# A minibinder against a MoaD/ThiS family protein

The target, a MoaD/ThiS family protein from Candidatus Lokiarchaeota archaeon: MVEVKVKLLNLYRIKIGKKYLIYEGETVRDIVRQFIADYKDIIKPEFIEDGLFIDKNLIFVNGRDIDYLDKFDTKLKDGDEIMMSWPLNIGLA

The starting design, an 86-residue minibinder: SLSKADKKLKKEAAKLLKKNPKLLEKLAYVFEIVYIAFLKKGLPLTFEKMYPKFKKIVAANPEDFSSLTDQQIRMSFRVLFDPQNS

This is the structural model for those sequences.
Amino acid sequence: MVEVKVKLLNLYRIKIGKKYLIYEGETVRDIVRQFIADYKDIIKPEFIEDGLFIDKNLIFVNGRDIDYLDKFDTKLKDGDEIMMSWPLNIGLA
Amino acid sequence: SLSKADKKLKKEAAKLLKKNPKLLEKLAYVFEIVYIAFLKKGLPLTFEKMYPKFKKIVAANPEDFSSLTDQQIRMSFRVLFDPQNS
């Protein structure tokens, strides 16, 4: 188990009222499941499948898209920073 | 850092957005679209590189944003940008 910071972007900051959250886990999956469980009331159900976000391109570890890592199985280190954006329509150029 | 005049304009924009939570949410959505696009492309997350894209999207959506002056758009972007890069 490692301690990680979840950096909240503007939309989550507005809706939650915090700049950061602190979670413990081993993988991105562990952290995302905790975040979704805590804030399911503000996240529309159509963006969630099996306790995870449907679109993995909304998640970054230390500024790196998890698609370039091991996706939800990406292992974390103490002091890592996860950033999750609000579910967006990503069809913009 | 910001000039004294720009600090005043930023505070005025912050007050406008605080009084207009739906406007704030719409601008924050545009900001987040630009921010995520830049992250995915590995582009610099700087005011100078991001603001032109933000302004272009705001201009393309006049039904939401036509009441804003260019100065208000720029300072609204500053209000949204500074906490994300501090």

The site on the target was largely hydrophobic. It took in a stretch running from strand into helix (Leu9, Asn10, Leu11, Arg13, Ile14 and Lys15), the strand residues Phe60 and Met83, and a loop from Ser85 to Asn89. The binder laid its helix 2 across this surface, touching it from Leu24 to Lys40, while its helix 4 met the target near Asn10.

Every structure and outcome here came from computational prediction, and none was verified by experiment. Each mutant was built on the best design up to that point, called the working design, and compared with it.

## Helix 2 and the hydrophobic surface

L24Y was expected to make no real difference. The binder's Leu24, in helix 2, rested against the target's Ile14, and tyrosine did the same. The position appeared to have room for a ring but to gain nothing from it, so leucine stayed.

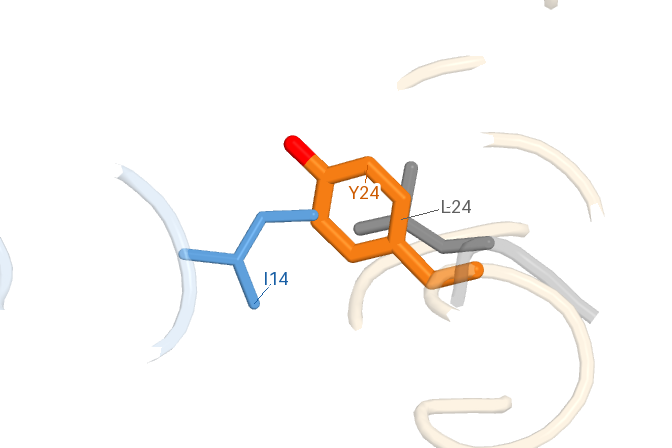
L24Y beside the target's Ile14, with the old side chain in gray, the new one in orange and target residues in blue. The close-ups each come from a single predicted structure, whose polar contacts are dashed; the text goes by what most predictions agree on, which may be fewer bonds.

Y29K was expected to hurt. Tyr29 of helix 2 lay against the target's Leu11 and Leu88 and hydrogen-bonded to the backbone of Asn89, whereas lysine kept only Leu11. The binder's Ile33 and Ile36 also lost Leu88, although Ile36 picked up the target's Leu9. A slender, charged chain probably could not hold the Leu88 loop as the broad ring had.

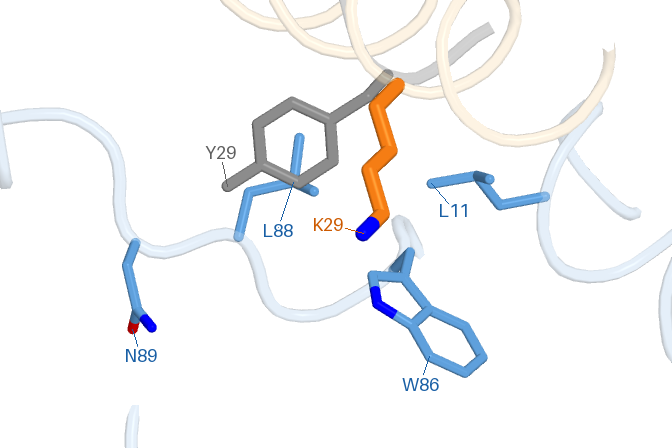
Y29K with the target's Leu11, Trp86, Leu88 and Asn89.

A28E, one residue earlier, was expected to hurt badly. The binder's Ala28 sat against the target's Leu11, and with glutamate there the complex could no longer be modelled with confidence. A larger, charged side chain may have had nowhere to go against that nonpolar surface.

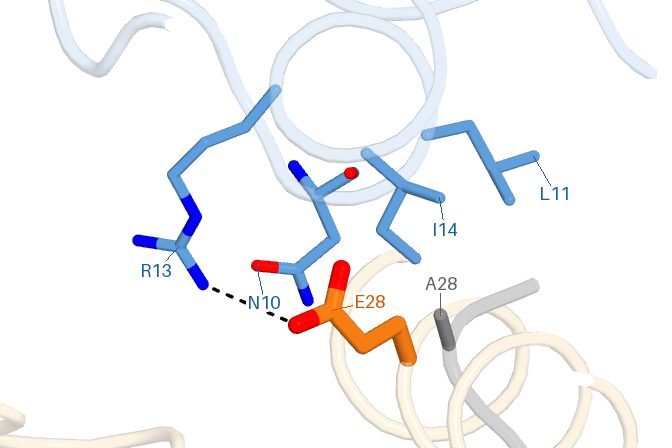
A28E with the target's Asn10, Leu11, Arg13 and Ile14.

The prediction for K40Q was also that it would hurt severely. Lys40, at the far end of the helix 2 contact surface, leaned on the target's Asn57 and Phe60. The glutamine mutant had no reliable placement, so the cause was uncertain. Lysine's long hydrocarbon stem may have suited Phe60, and its charge the nearby Asp65 of the target.

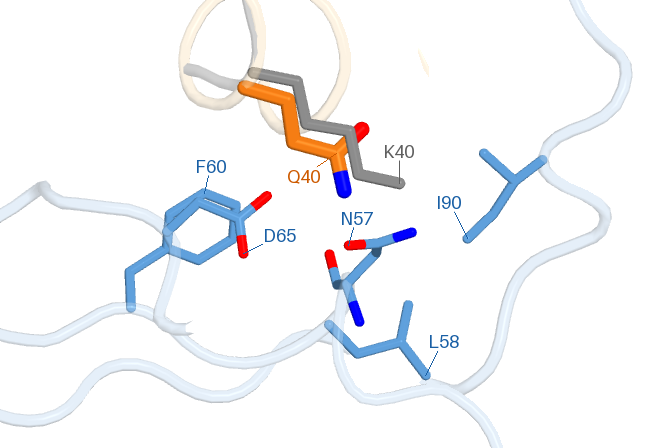
K40Q, laid onto the earlier design's pose, with the target's Asn57, Leu58, Phe60 and Asp65.

E32H was expected to do serious harm. Glu32, in the middle of helix 2, fitted among the target's Leu9, Leu11, Ser85 and Leu88 and hydrogen-bonded to the backbone of Leu11 and Trp86. Histidine left the binding mode uncertain. A carboxylate is a strong acceptor for backbone NH groups, and a bulky, mostly neutral ring was probably a poor substitute.

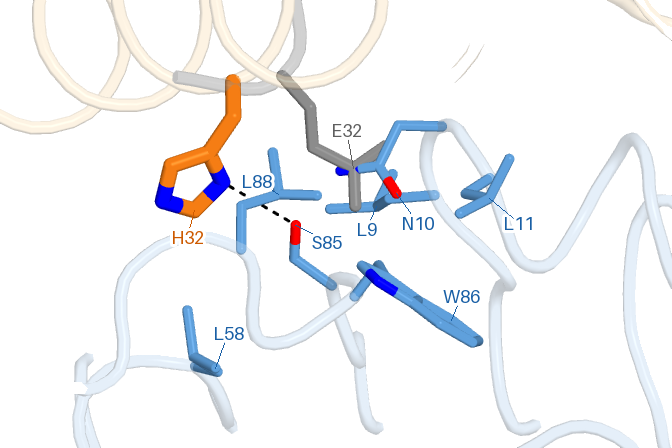
E32H with the target's Leu9, Asn10, Leu11, Ser85, Trp86 and Leu88.

At the same position, E32V was expected to hurt greatly too. No dependable complex emerged with valine, whose side chain could make neither of glutamate's hydrogen bonds. Although target leucines surrounded this spot, it seemed to need a partner for the polar backbone more than it needed extra hydrophobic surface. The starting sequence remained the working design.

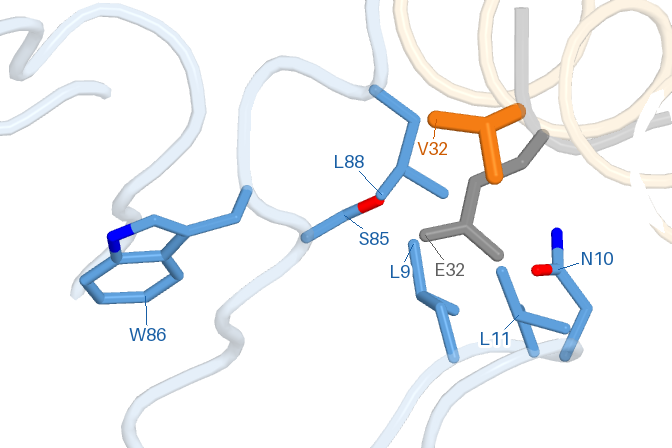
E32V with the target's Leu9, Leu11, Ser85, Trp86 and Leu88.

## Helix 4 and helix 2 on either side of Asn10

P83M was expected to help greatly, and the mutant became the working design. The binder's Pro83, in helix 4, had only grazed the target's Arg13. Methionine settled against the target's Asn10 and Ile14, and its backbone hydrogen-bonded to Arg13. The long, flexible side chain probably covered nonpolar surface beyond proline's reach, and removing proline may also have relaxed the local backbone.

Other contacts shifted with it. The binder's Gln84 traded a backbone hydrogen bond to the target's Lys7 for one to Asn10, Glu32 gained a hydrogen bond to the target's Ser85, and Ile36 reached Leu9. The binder's Leu80 stopped packing against Asn10.

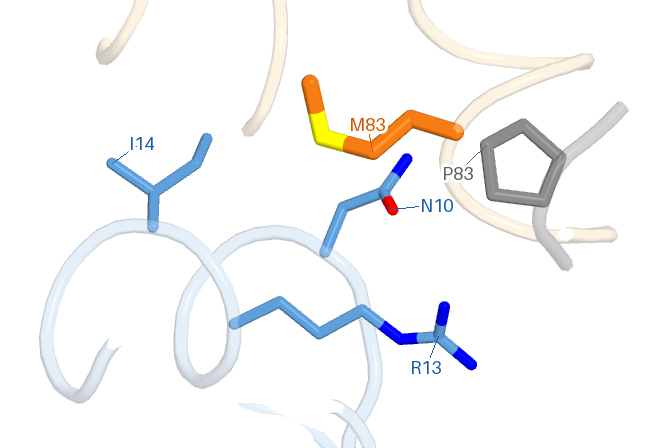
P83M with the target's Asn10, Arg13 and Ile14.

On this new background, E32N was expected to hurt heavily. Asparagine touched only the target's Leu9, giving up Leu11, Leu88 and all of glutamate's hydrogen bonds, to Ser85 and to the backbone of Leu11 and Trp86. The binder's Phe31 gained the target's Asn10, while its Ser86 lost a backbone hydrogen bond to Arg13. Polarity alone seemed insufficient: like histidine and valine, asparagine lacked a carboxylate.

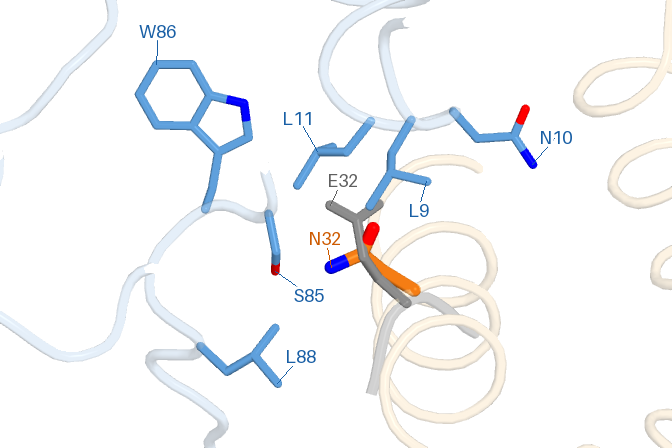
E32N with the target's Leu9, Asn10, Leu11, Ser85, Trp86 and Leu88.

Y35D, a turn further along helix 2, was expected to hurt. The binder's Tyr35 lay on the target's Leu9, which aspartate scarcely reached. Ile36 also lost Leu9, and Glu32 lost its bond to the target's Ser85. Exchanging a ring for a short acid probably uncovered the leucine and loosened the neighbouring contacts.

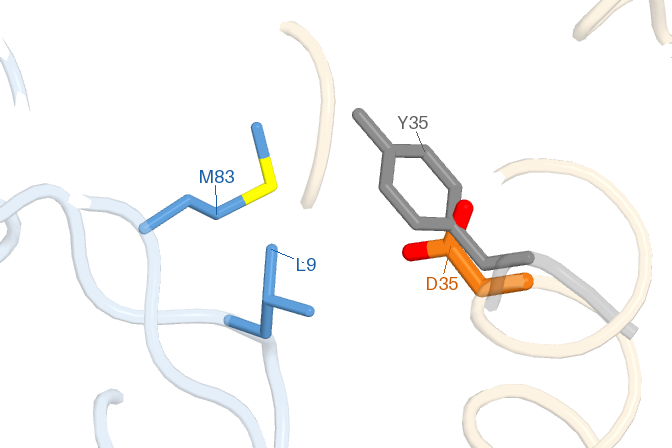
Y35D with the target's Leu9 and Met83.

With A28W, the replacement was expected to hurt severely. Where the binder's alanine had fitted against the target's Leu11, tryptophan gave no trustworthy arrangement of the two proteins. An acid and a large aromatic had now fared alike here, which pointed to size as the shared problem. Helix 2 probably passed too close to the target to admit either.

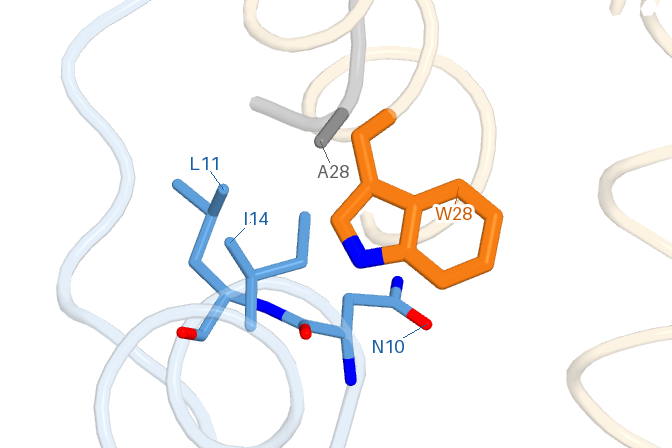
A28W with the target's Asn10, Leu11 and Ile14.

Y29Q was expected to hurt. In the working design, Tyr29 touched the target's Leu11, Trp86 and Leu88 and bonded to the backbone of Asn89. Glutamine retained both leucines but lost Trp86 and the hydrogen bond, and the binder's Glu32 lost its bond to the target's Ser85. With a neutral residue also falling short, lysine's charge was unlikely to be the whole explanation at this position.

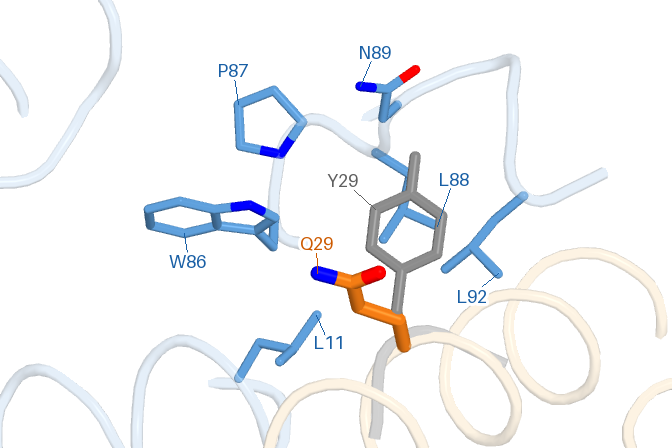
Y29Q with the target's Leu11, Trp86, Leu88 and Asn89.

Reversing a charge with E25R was likewise expected to hurt. Glu25 of helix 2 formed a salt bridge with the target's Lys15, whereas arginine only brushed Lys15 and Leu11. The likely cost was the exchange of an attractive pair for two neighbouring positive charges.

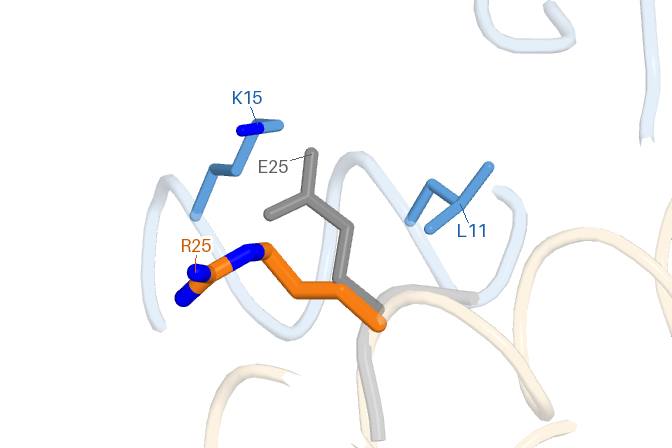
E25R with the target's Leu11 and Lys15.

Q84R was expected to hurt a great deal. Gln84 of helix 4 nestled against the target's Leu9 and Asn10, bonding through its side chain to the Asn10 backbone and through its own backbone to Asn10 and Arg13. Arginine made only glancing contact with Asn10 and Arg13. The binder's Phe31 gained Asn10 and its Met83 gained Arg13, but Ile36 lost Leu9. Glutamine's compact amide probably suited a niche where a longer side chain, carrying the same charge as Arg13, did not.

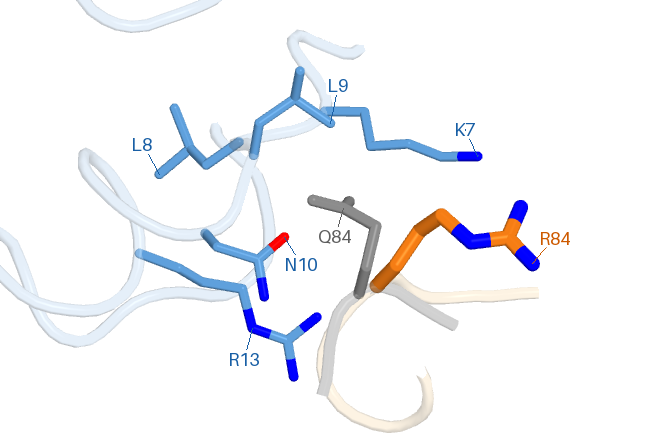
Q84R with the target's Lys7, Leu8, Leu9, Asn10 and Arg13.

L80T, a turn earlier in helix 4, was expected to hurt. Leucine and threonine both hydrogen-bonded through their backbone to the target's Asn10, and the only contact lost was a backbone bond from the binder's Ser86 to Arg13. The contacts did not really explain the result. Threonine, which is branched close to the backbone, may have supported the helix less well.

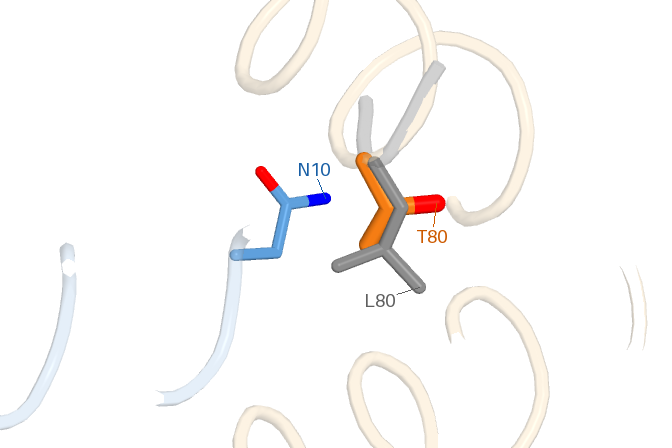
L80T with the target's Asn10.

E32D was expected to help, and it joined P83M in the working design. Glutamate had bonded to the target's Ser85 and to the backbone of Leu11 and Trp86. Aspartate instead bonded to the backbone of the consecutive residues Asn10 and Leu11, and packed against Leu9, Asn10 and Leu88. Three more binder contacts appeared: Glu25 with the target's Leu11, Phe31 with Asn10, and Tyr35 with the target's Met83. The binder's Ser86 lost its backbone bond to Arg13.

The shorter acid may have let helix 2 sit closer. Asparagine, almost identical in size, had been far worse on the same background, which suggested that the carboxylate itself was essential.

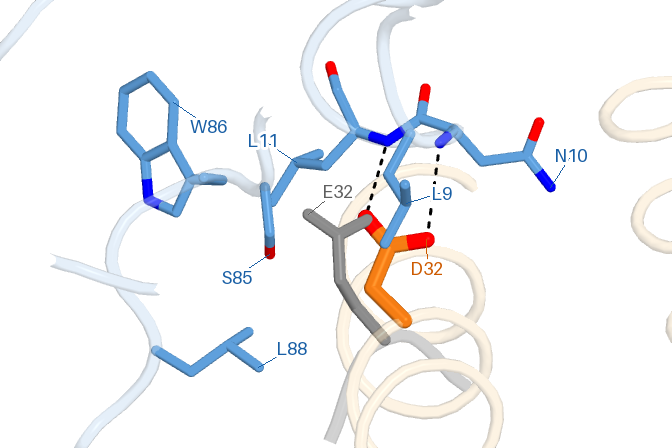
E32D with the target's Leu9, Asn10, Leu11, Ser85, Trp86 and Leu88.

## The binder's tail and the Leu88 loop

S86G was expected neither to help nor to hurt. Ser86, the binder's last residue, sat in a loop and only skimmed the target's Arg13 and Lys19. Glycine made a backbone hydrogen bond to Lys19, and the binder's Ile33 picked up the target's Ala93. Both contacts involved chain ends, which are often mobile, and may have been worth little for that reason. Serine was kept.

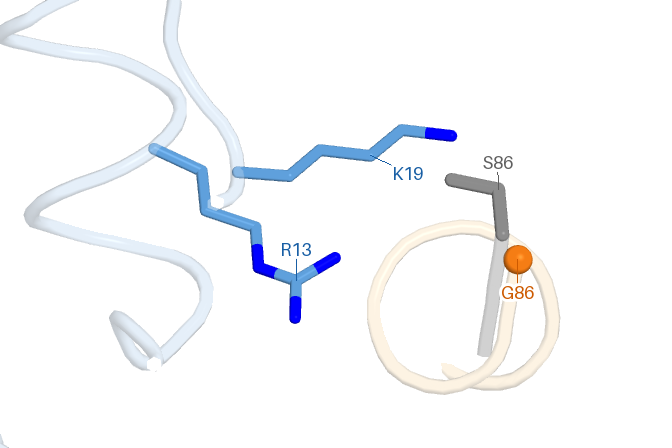
S86G with the target's Arg13 and Lys19.

Back in helix 2, Y29A was expected to hurt. Alanine hardly reached the target's Leu11 and Leu88 and lost tyrosine's contact with Trp86 and its bond to the Asn89 backbone. Further off, the binder's Lys40 lost a salt bridge that it made with the target's Asp65 in the working design. All three replacements of Tyr29 had removed both the ring and the hydrogen bond, so their separate contributions remained unknown.

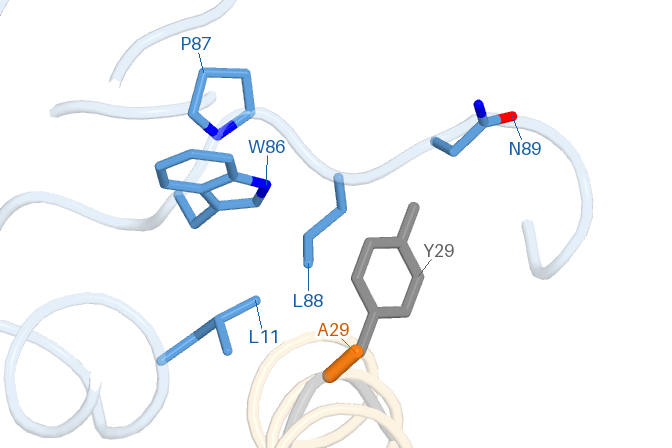
Y29A with the target's Leu11, Trp86, Leu88 and Asn89.

S86E was expected to leave matters about where they were. Glutamate turned the terminal serine's faint contacts into a salt bridge with the target's Lys19. An exposed ion pair competes with water and restrains flexible side chains, which may have cancelled its benefit. The replacement was not carried forward.

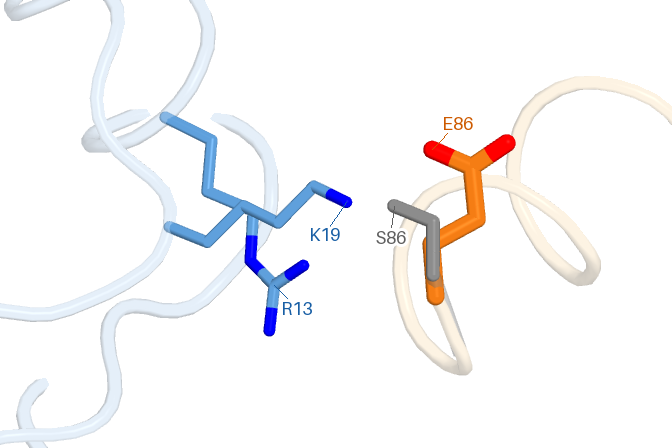
S86E with the target's Arg13 and Lys19.

## What the target wants from a binder

The best design carried E32D/P83M. It was predicted to be far better than the start, and its interface was modelled with confidence.

Its sequence: SLSKADKKLKKEAAKLLKKNPKLLEKLAYVFDIVYIAFLKKGLPLTFEKMYPKFKKIVAANPEDFSSLTDQQIRMSFRVLFDMQNS

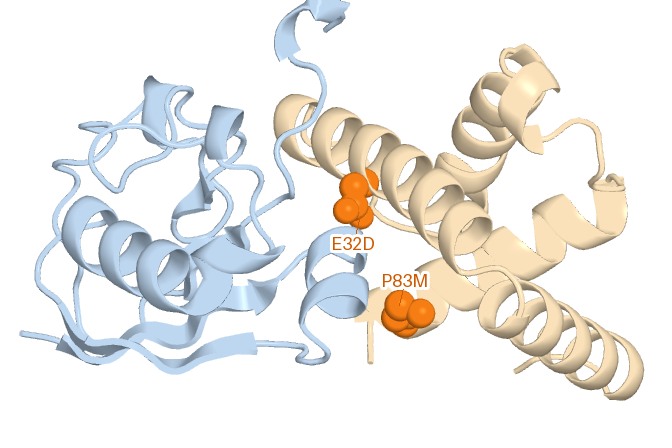
The whole final complex, with the target in pale blue, the binder in pale orange and the side chains that differ from the start as orange spheres.

The predictions favored a helix lying close across the target's hydrophobic surface, anchored by a carboxylate at binder position 32. Aspartate, bonded to the backbone of the target's Asn10 and Leu11, was preferred to glutamate. Around it they favored a small residue at 28 against Leu11, tyrosine at 29 spanning Leu11 and the Leu88 loop, and tyrosine at 35 over Leu9. The binder's Ile33, Ile36 and Leu39 covered the target's Leu88, Phe60 and Met83, though none was varied. Toward the ends of this surface, an acid at 25 paired with the target's Lys15, and lysine at 40 met Phe60 and Asp65.

In helix 4, the predictions favored methionine at 83 reaching the target's Asn10 and Ile14, glutamine at 84 for its hydrogen bonds, and leucine over threonine at 80. Binder positions 24 and 86 tolerated the replacements tried, without gain.

The changes to avoid, by these predictions, were above all removing the carboxylate at 32, adding bulk at 28, placing arginine at 84 and exchanging Lys40 for glutamine. Giving up either tyrosine or setting a positive charge opposite the target's Lys15 carried a smaller but clear predicted cost.